Biochemist: Our starting design is an 84-residue minibinder against urease subunit gamma.

Target: MVAERRKARGVKLNYPEAIALISMEIIEGARDGKTVAELMSYGRTLLTRDDVMEGIAEMIPDVQVEATFPDGTKLVTVHDPIV

Starting design: NNLGYKWVEEPPMPPAGDSPEDRARFAEYKAAMKARLARLREQAEGLSPELREEVLNFIELMDFILDNGVSPSGPLLVLEVVDN

In silico complex, binder last:
């Protein structure tokens, strides 16, 4: 995904890039069998304010993802994902 | 030509939820947004290669968000093609 390549190069992410990156990690983590609690914590480790364009962190107070776990579909909410 | 794009602030996406009402509201929103993205893709054909790549990247990310049950709670930023 372009967002991952931009972050790796130090290019600041725009709004949909930040959302997509966080949500993709949550979706993949759920399929890998991480718990909801683990994903809620993990989701806050992915992006800092320096990783995103100015103002983006304040525009994303929560990201909610309906993720498929090995034992079913569950809602994962990551609060204030950009630290 | 002088075509470009700009970010437009939109109301938040409908919240995620399990109820039949929440699923129906999201499905309606998704269909409308998919139609907007299809038109945006057509408009992007008129952009320079660099600008078109940015718009197509946005479309890919929005398709991912819409197809995977992702619901950010804040205002949504959407690209629109503009004639400068």
């Amino acid at each position: 995904m372009v967002a991952e390549r931009r972050k790796a190069r130090g290019v600041k992410l725009n709004y949909p890039e930040a959302i997509a990156l966080i949500s993709m990690e949550i979706i993949e983590g759920a399929r890998d069998g991480k718990t909801v609690a683990e994903l809620m914590s993990y989701g806050r480790t992915l992006l800092t304010r320096d990783d995103v364009m100015e103002g983006i962190a304040e525009m994303i107070p929560d990201v909610q993802v309906e993720a498929t776990f090995p034992d079913g579909t569950k809602l994962v909410t990551v609060h204030d994902p950009i630290v | 030509n002088n075509l470009g794009y700009k970010w437009v602030e939109e109301p938040p996406m409908p919240p995620a939820g399990d109820s039949p009402e929440d699923r129906a509201r999201f499905a309606e929103y998704k269909a409308a947004m998919k139609a907007r993205l299809a038109r945006l893709r057509e408009q992007a054909e008129g952009l320079s290669p660099e600008l078109r790549e940015e718009v197509l990247n946005f479309i890919e990310l929005m398709d991912f968000i819409l197809d995977n049950g992702v619901s950010p709670s804040g205002p949504l930023l959407v690209l629109e093609v503009v004639d400068n």

How does it sit?

Structural biologist: The binder's second helix lies against the target's helices, around P16, I19 and A20. Its second strand pairs with the target's strand from D62 to E66, and its third rests on target Y15 and M59. All structures and outcomes here are model predictions, plausible but untested by experiment.

Biochemist: The first round is P72L, at a binder strand proline that touches target I19.

Structural biologist: It is predicted to be harmless but no help, so the parent, our best design so far, stays. Leucine adds target V63, but binder S73 loses a backbone hydrogen bond and other packing slips, perhaps cancelling the gain.

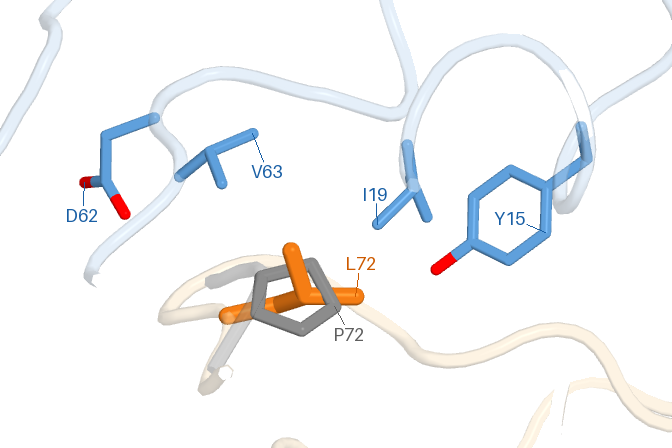
P72L with target Y15, I19, D62 and V63; close-ups show the old side chain gray, the new one orange and target residues blue. Dashes in these pictures mark polar contacts in a single prediction; only those that persist from model to model count as bonds in the text.

Biochemist: Binder E54, in the second helix, forms a salt bridge with target R6. What about E54H?

Structural biologist: That ranks worse, and the model cannot place the binder reliably. Histidine lacks the negative charge that probably holds R6.

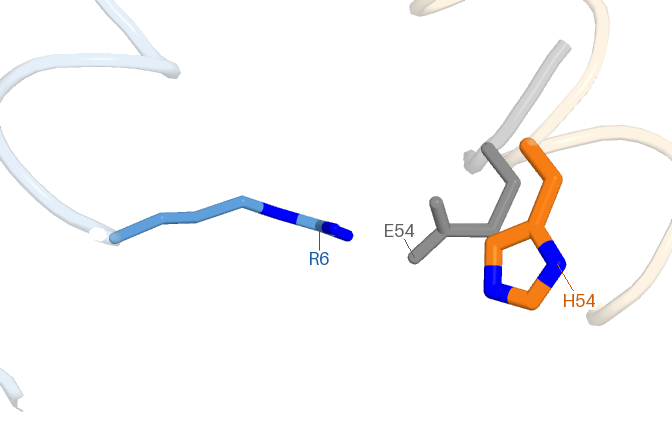
E54H beside target R6.

Biochemist: And E54Q with F64Y? That helix phenylalanine lies on target A20 and M24.

Structural biologist: The pair ranks worse, with an uncertain pose. Glutamine also removes the charge, and tyrosine brings a hydroxyl to a greasy patch; either could be responsible.

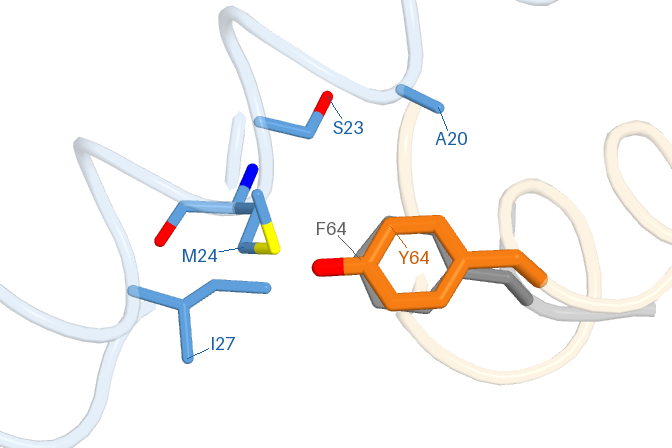
F64Y with target A20, S23, M24 and I27.

Biochemist: Next, two strand mutations, V70A and L77F. The valine touches target S23, the leucine Y15 and M59.

Structural biologist: Together they are predicted to be harmful, and no dependable pose emerges. Alanine may leave a gap, or phenylalanine may crowd its site.

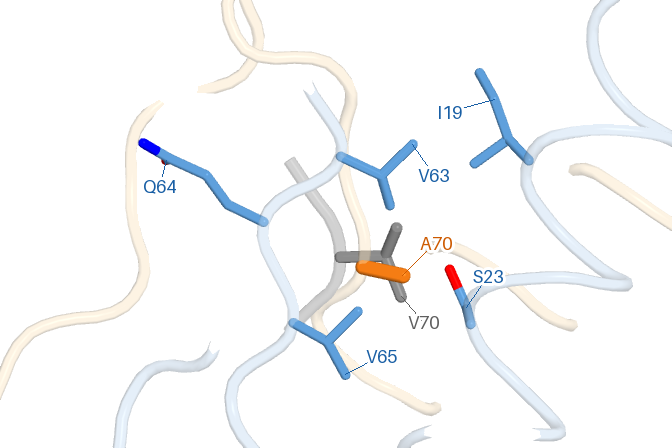
V70A with target I19, S23, V63, Q64 and V65.

Biochemist: What if that leucine on Y15 and M59 changes alone, as L77N?

Structural biologist: I expect a weaker binder. Its placement is uncertain, but polar asparagine seems a poor partner for those largely nonpolar side chains.

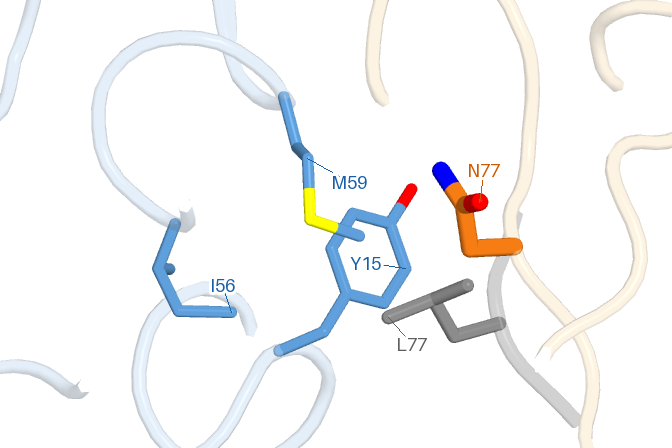
L77N with target Y15, I56 and M59.

Biochemist: Binder L61, in the second helix, contacts target M1, P16 and E17. How does L61Y fare?

Structural biologist: Worse in the ranking, and without a trustworthy pose. Tyrosine may be too large for that space.

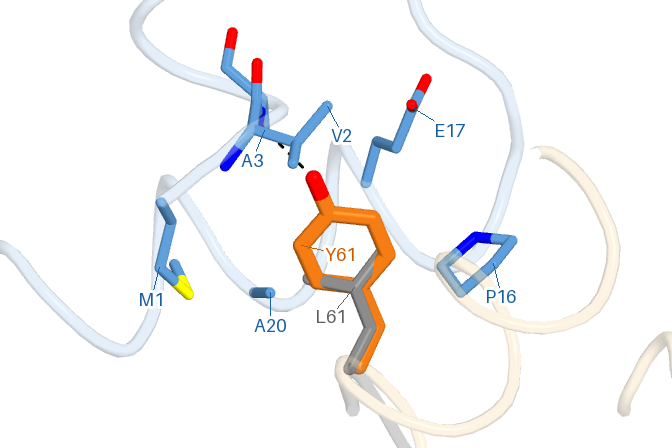
L61Y with target M1, V2, A3, P16, E17 and A20.

Biochemist: Then S73R, at a loop serine that hydrogen-bonds to target D62 through backbone and side chain.

Structural biologist: This ranks better and becomes the parent. Arginine keeps the backbone pairing and lies along target D62 and Q64, while binder R23 gains a salt bridge to target E66. Longer reach and positive charge probably suit this acidic strand.

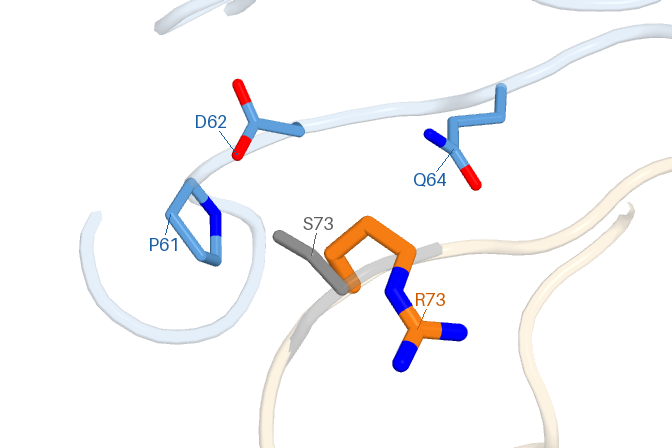
S73R with target P61, D62 and Q64.

Biochemist: What about A16E with G74A, both in loops? Binder A16 grazes target Q64, E66 and L75, and G74 brushes M59 and P61.

Structural biologist: They rank far worse, leaving the pose unresolved. Glutamate may repel E66, or the loop may need glycine's flexibility.

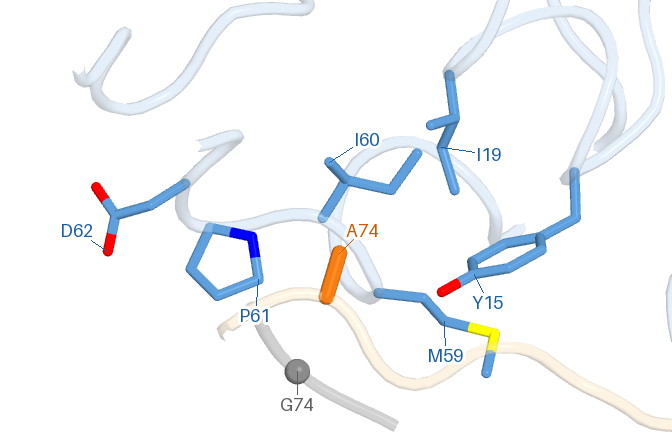
G74A, laid onto the parent's pose, with target Y15, I19, M59, I60, P61 and D62.

Biochemist: Another loop glycine, binder G69, makes a backbone hydrogen bond with target E66. What does G69R do?

Structural biologist: It is predicted to be helpful, and is carried forward. Arginine lies against E66 and forms a salt bridge, the likely source of the gain. Binder V70 also reaches target V65.

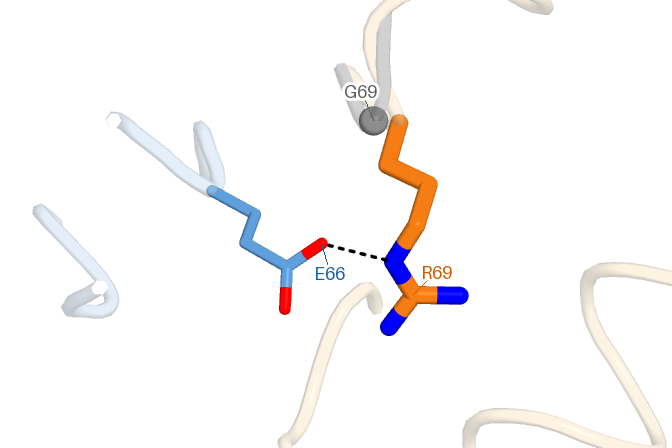
G69R beside target E66.

Biochemist: Now I65F with L77G. The helix isoleucine touches target I19, and the leucine still covers Y15 and M59.

Structural biologist: The combination ranks worse. Phenylalanine spreads across target P16, I19 and A20, but glycine holds nothing steadily, and binder E54 loses its salt bridge. Those losses may outweigh the added packing.

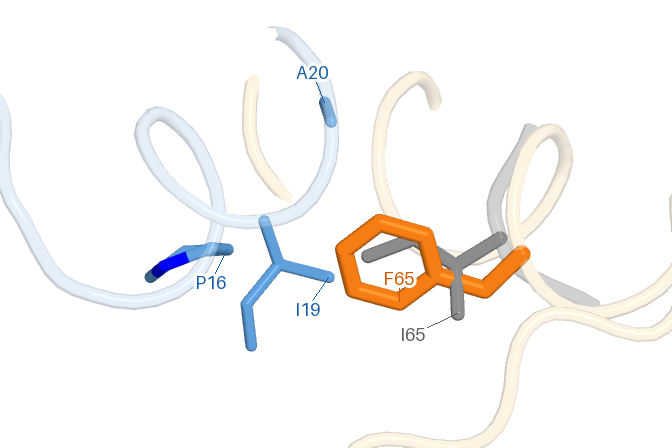
I65F with target P16, I19 and A20.

Biochemist: And R73K with L77T, replacing the arginine on target D62 and Q64 and that same leucine?

Structural biologist: A much weaker binder is expected, with no reliable placement. Lysine keeps the charge but lacks arginine's flat tip, and threonine offers less nonpolar surface. I cannot divide the blame, though every variant replacing L77 has ranked worse.

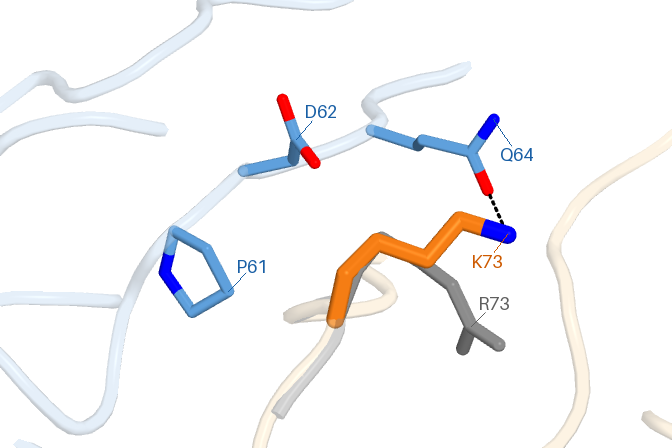
R73K with target P61, D62 and Q64.

Biochemist: Binder N68 ends the second helix, against target I27. How about N68D?

Structural biologist: The mutation is predicted to be harmful. Aspartate still touches I27, so contacts don't explain it; a negative charge may be unwelcome beside this nonpolar residue.

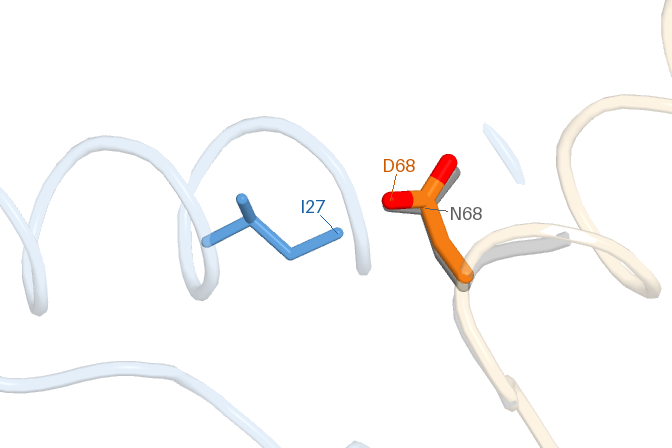
N68D beside target I27.

Biochemist: What happens with I65L and R73S, at the positions touching target I19 and target D62 and Q64, respectively?

Structural biologist: That round ranks far worse. Leucine keeps I19 and adds A20. Serine hydrogen-bonds to D62 and touches P61 but gives up Q64. Undoing the helpful arginine probably costs something, though leucine may contribute.

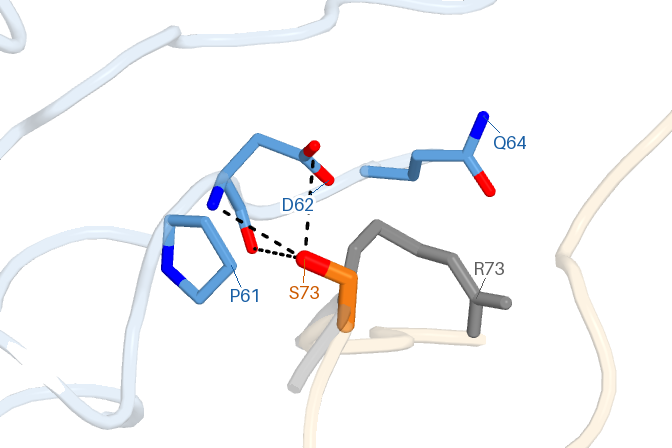
R73S with target P61, D62 and Q64.

Biochemist: Take N1S with I65F. The binder's first residue has no lasting target contact, and I65 sits on target I19.

Structural biologist: I expect a stronger binder, and both mutations enter the parent. Serine stays clear of the target, while phenylalanine covers P16, I19 and A20, and binder F64 extends to target I27. The ring is the likelier cause, now with L77 intact, but it is never tried alone.

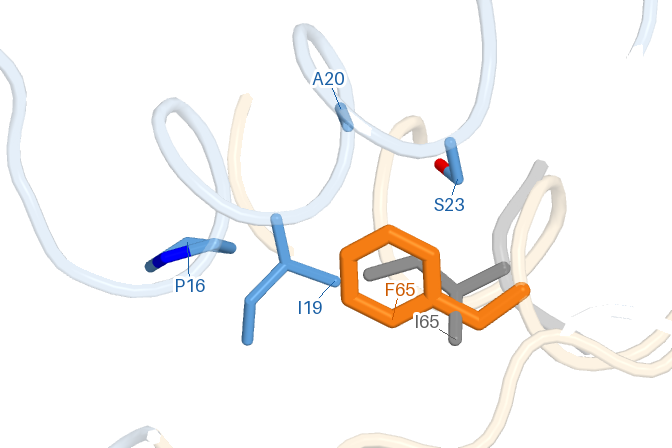
I65F with target P16, I19, A20 and S23.

Biochemist: Then G17S with D18E, in a binder loop. The glycine skims target L75, and the aspartate skims E66.

Structural biologist: These rank better and are both kept. Serine only brushes target Q64 and L75. The longer glutamate hydrogen-bonds to the backbone of L75, which may offset sitting near the like-charged E66, though either mutation could be helping.

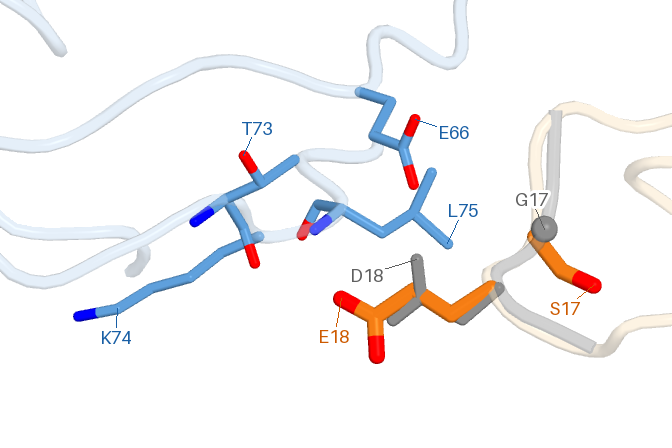
D18E and G17S with target E66, T73, K74 and L75.

Biochemist: In this parent, binder A16 has a backbone hydrogen bond to target Q64. What about A16Y?

Structural biologist: It is predicted to be very harmful. Tyrosine rests on target E66 and L75, but the Q64 bond disappears, as do binder R69's backbone bond to E66 and binder L76's contact with Y15. The bulk probably disturbs the strand pairing.

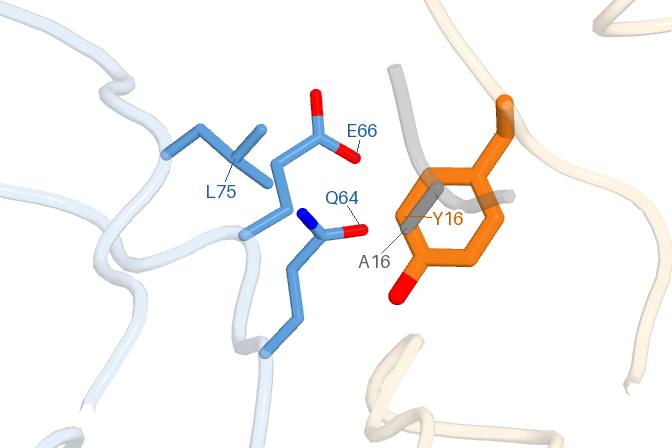
A16Y with target Q64, E66 and L75, the old binder laid onto the new pose.

Biochemist: And N68T with P75R? The asparagine contacts target I27, and the loop proline lightly touches Y15 and M59.

Structural biologist: They rank far worse. Threonine lets go of I27, arginine only grazes Y15, and binder L76 loses Y15. Branched threonine may suit the helix end poorly, or removing proline may loosen the loop.

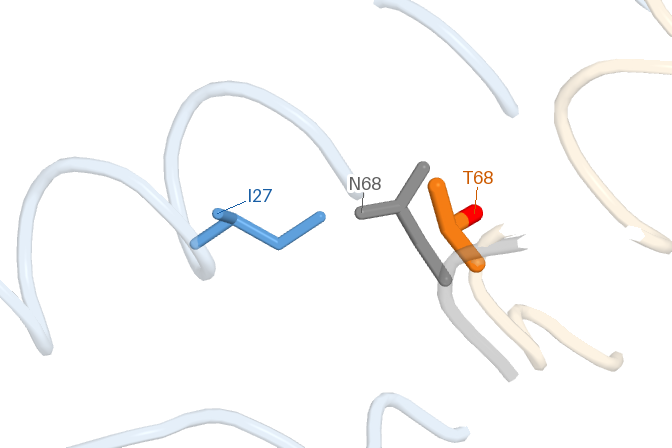
N68T beside target I27.

Biochemist: Which design comes out best overall?

Structural biologist: The one carrying N1S, G17S, D18E, I65F, G69R and S73R. It ranks far better than the start, with a confidently predicted interface.

Final design: SNLGYKWVEEPPMPPASESPEDRARFAEYKAAMKARLARLREQAEGLSPELREEVLNFIELMDFFLDNRVSPRGPLLVLEVVDN

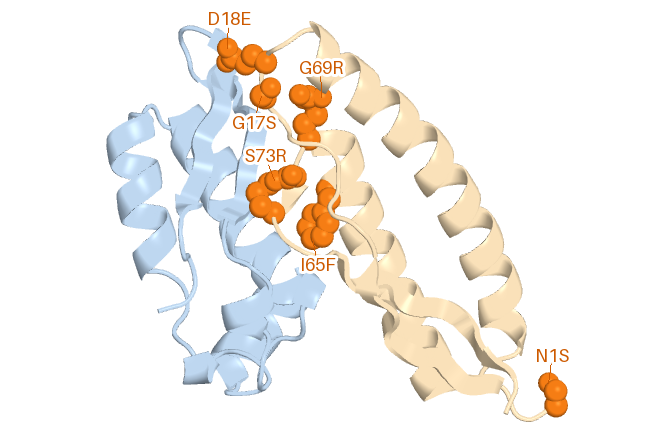
The final complex, target pale blue and binder pale orange, with side chains that differ from the start as orange spheres.

Biochemist: So what does this target want from a binder?

Structural biologist: The predictions favor nonpolar cover for its helices: binder L61, F64 and F65 over target P16, I19, A20 and M24, and L76 and L77 on Y15, with L77 also reaching M59. Along the target's acidic strand, they favor backbone pairing through binder positions 69, 71 and 73, with arginines at 69 and 73. Binder E54 answers target R6, neutral N68 meets I27, and E18 reaches the backbone of L75.

They disfavor losing the charge at binder position 54, tyrosine at 61, aspartate at 68, a small or polar residue at 77, and bulk at 16. Binder V70, G74 and P75 seem best left alone too, though they were changed only alongside other mutations.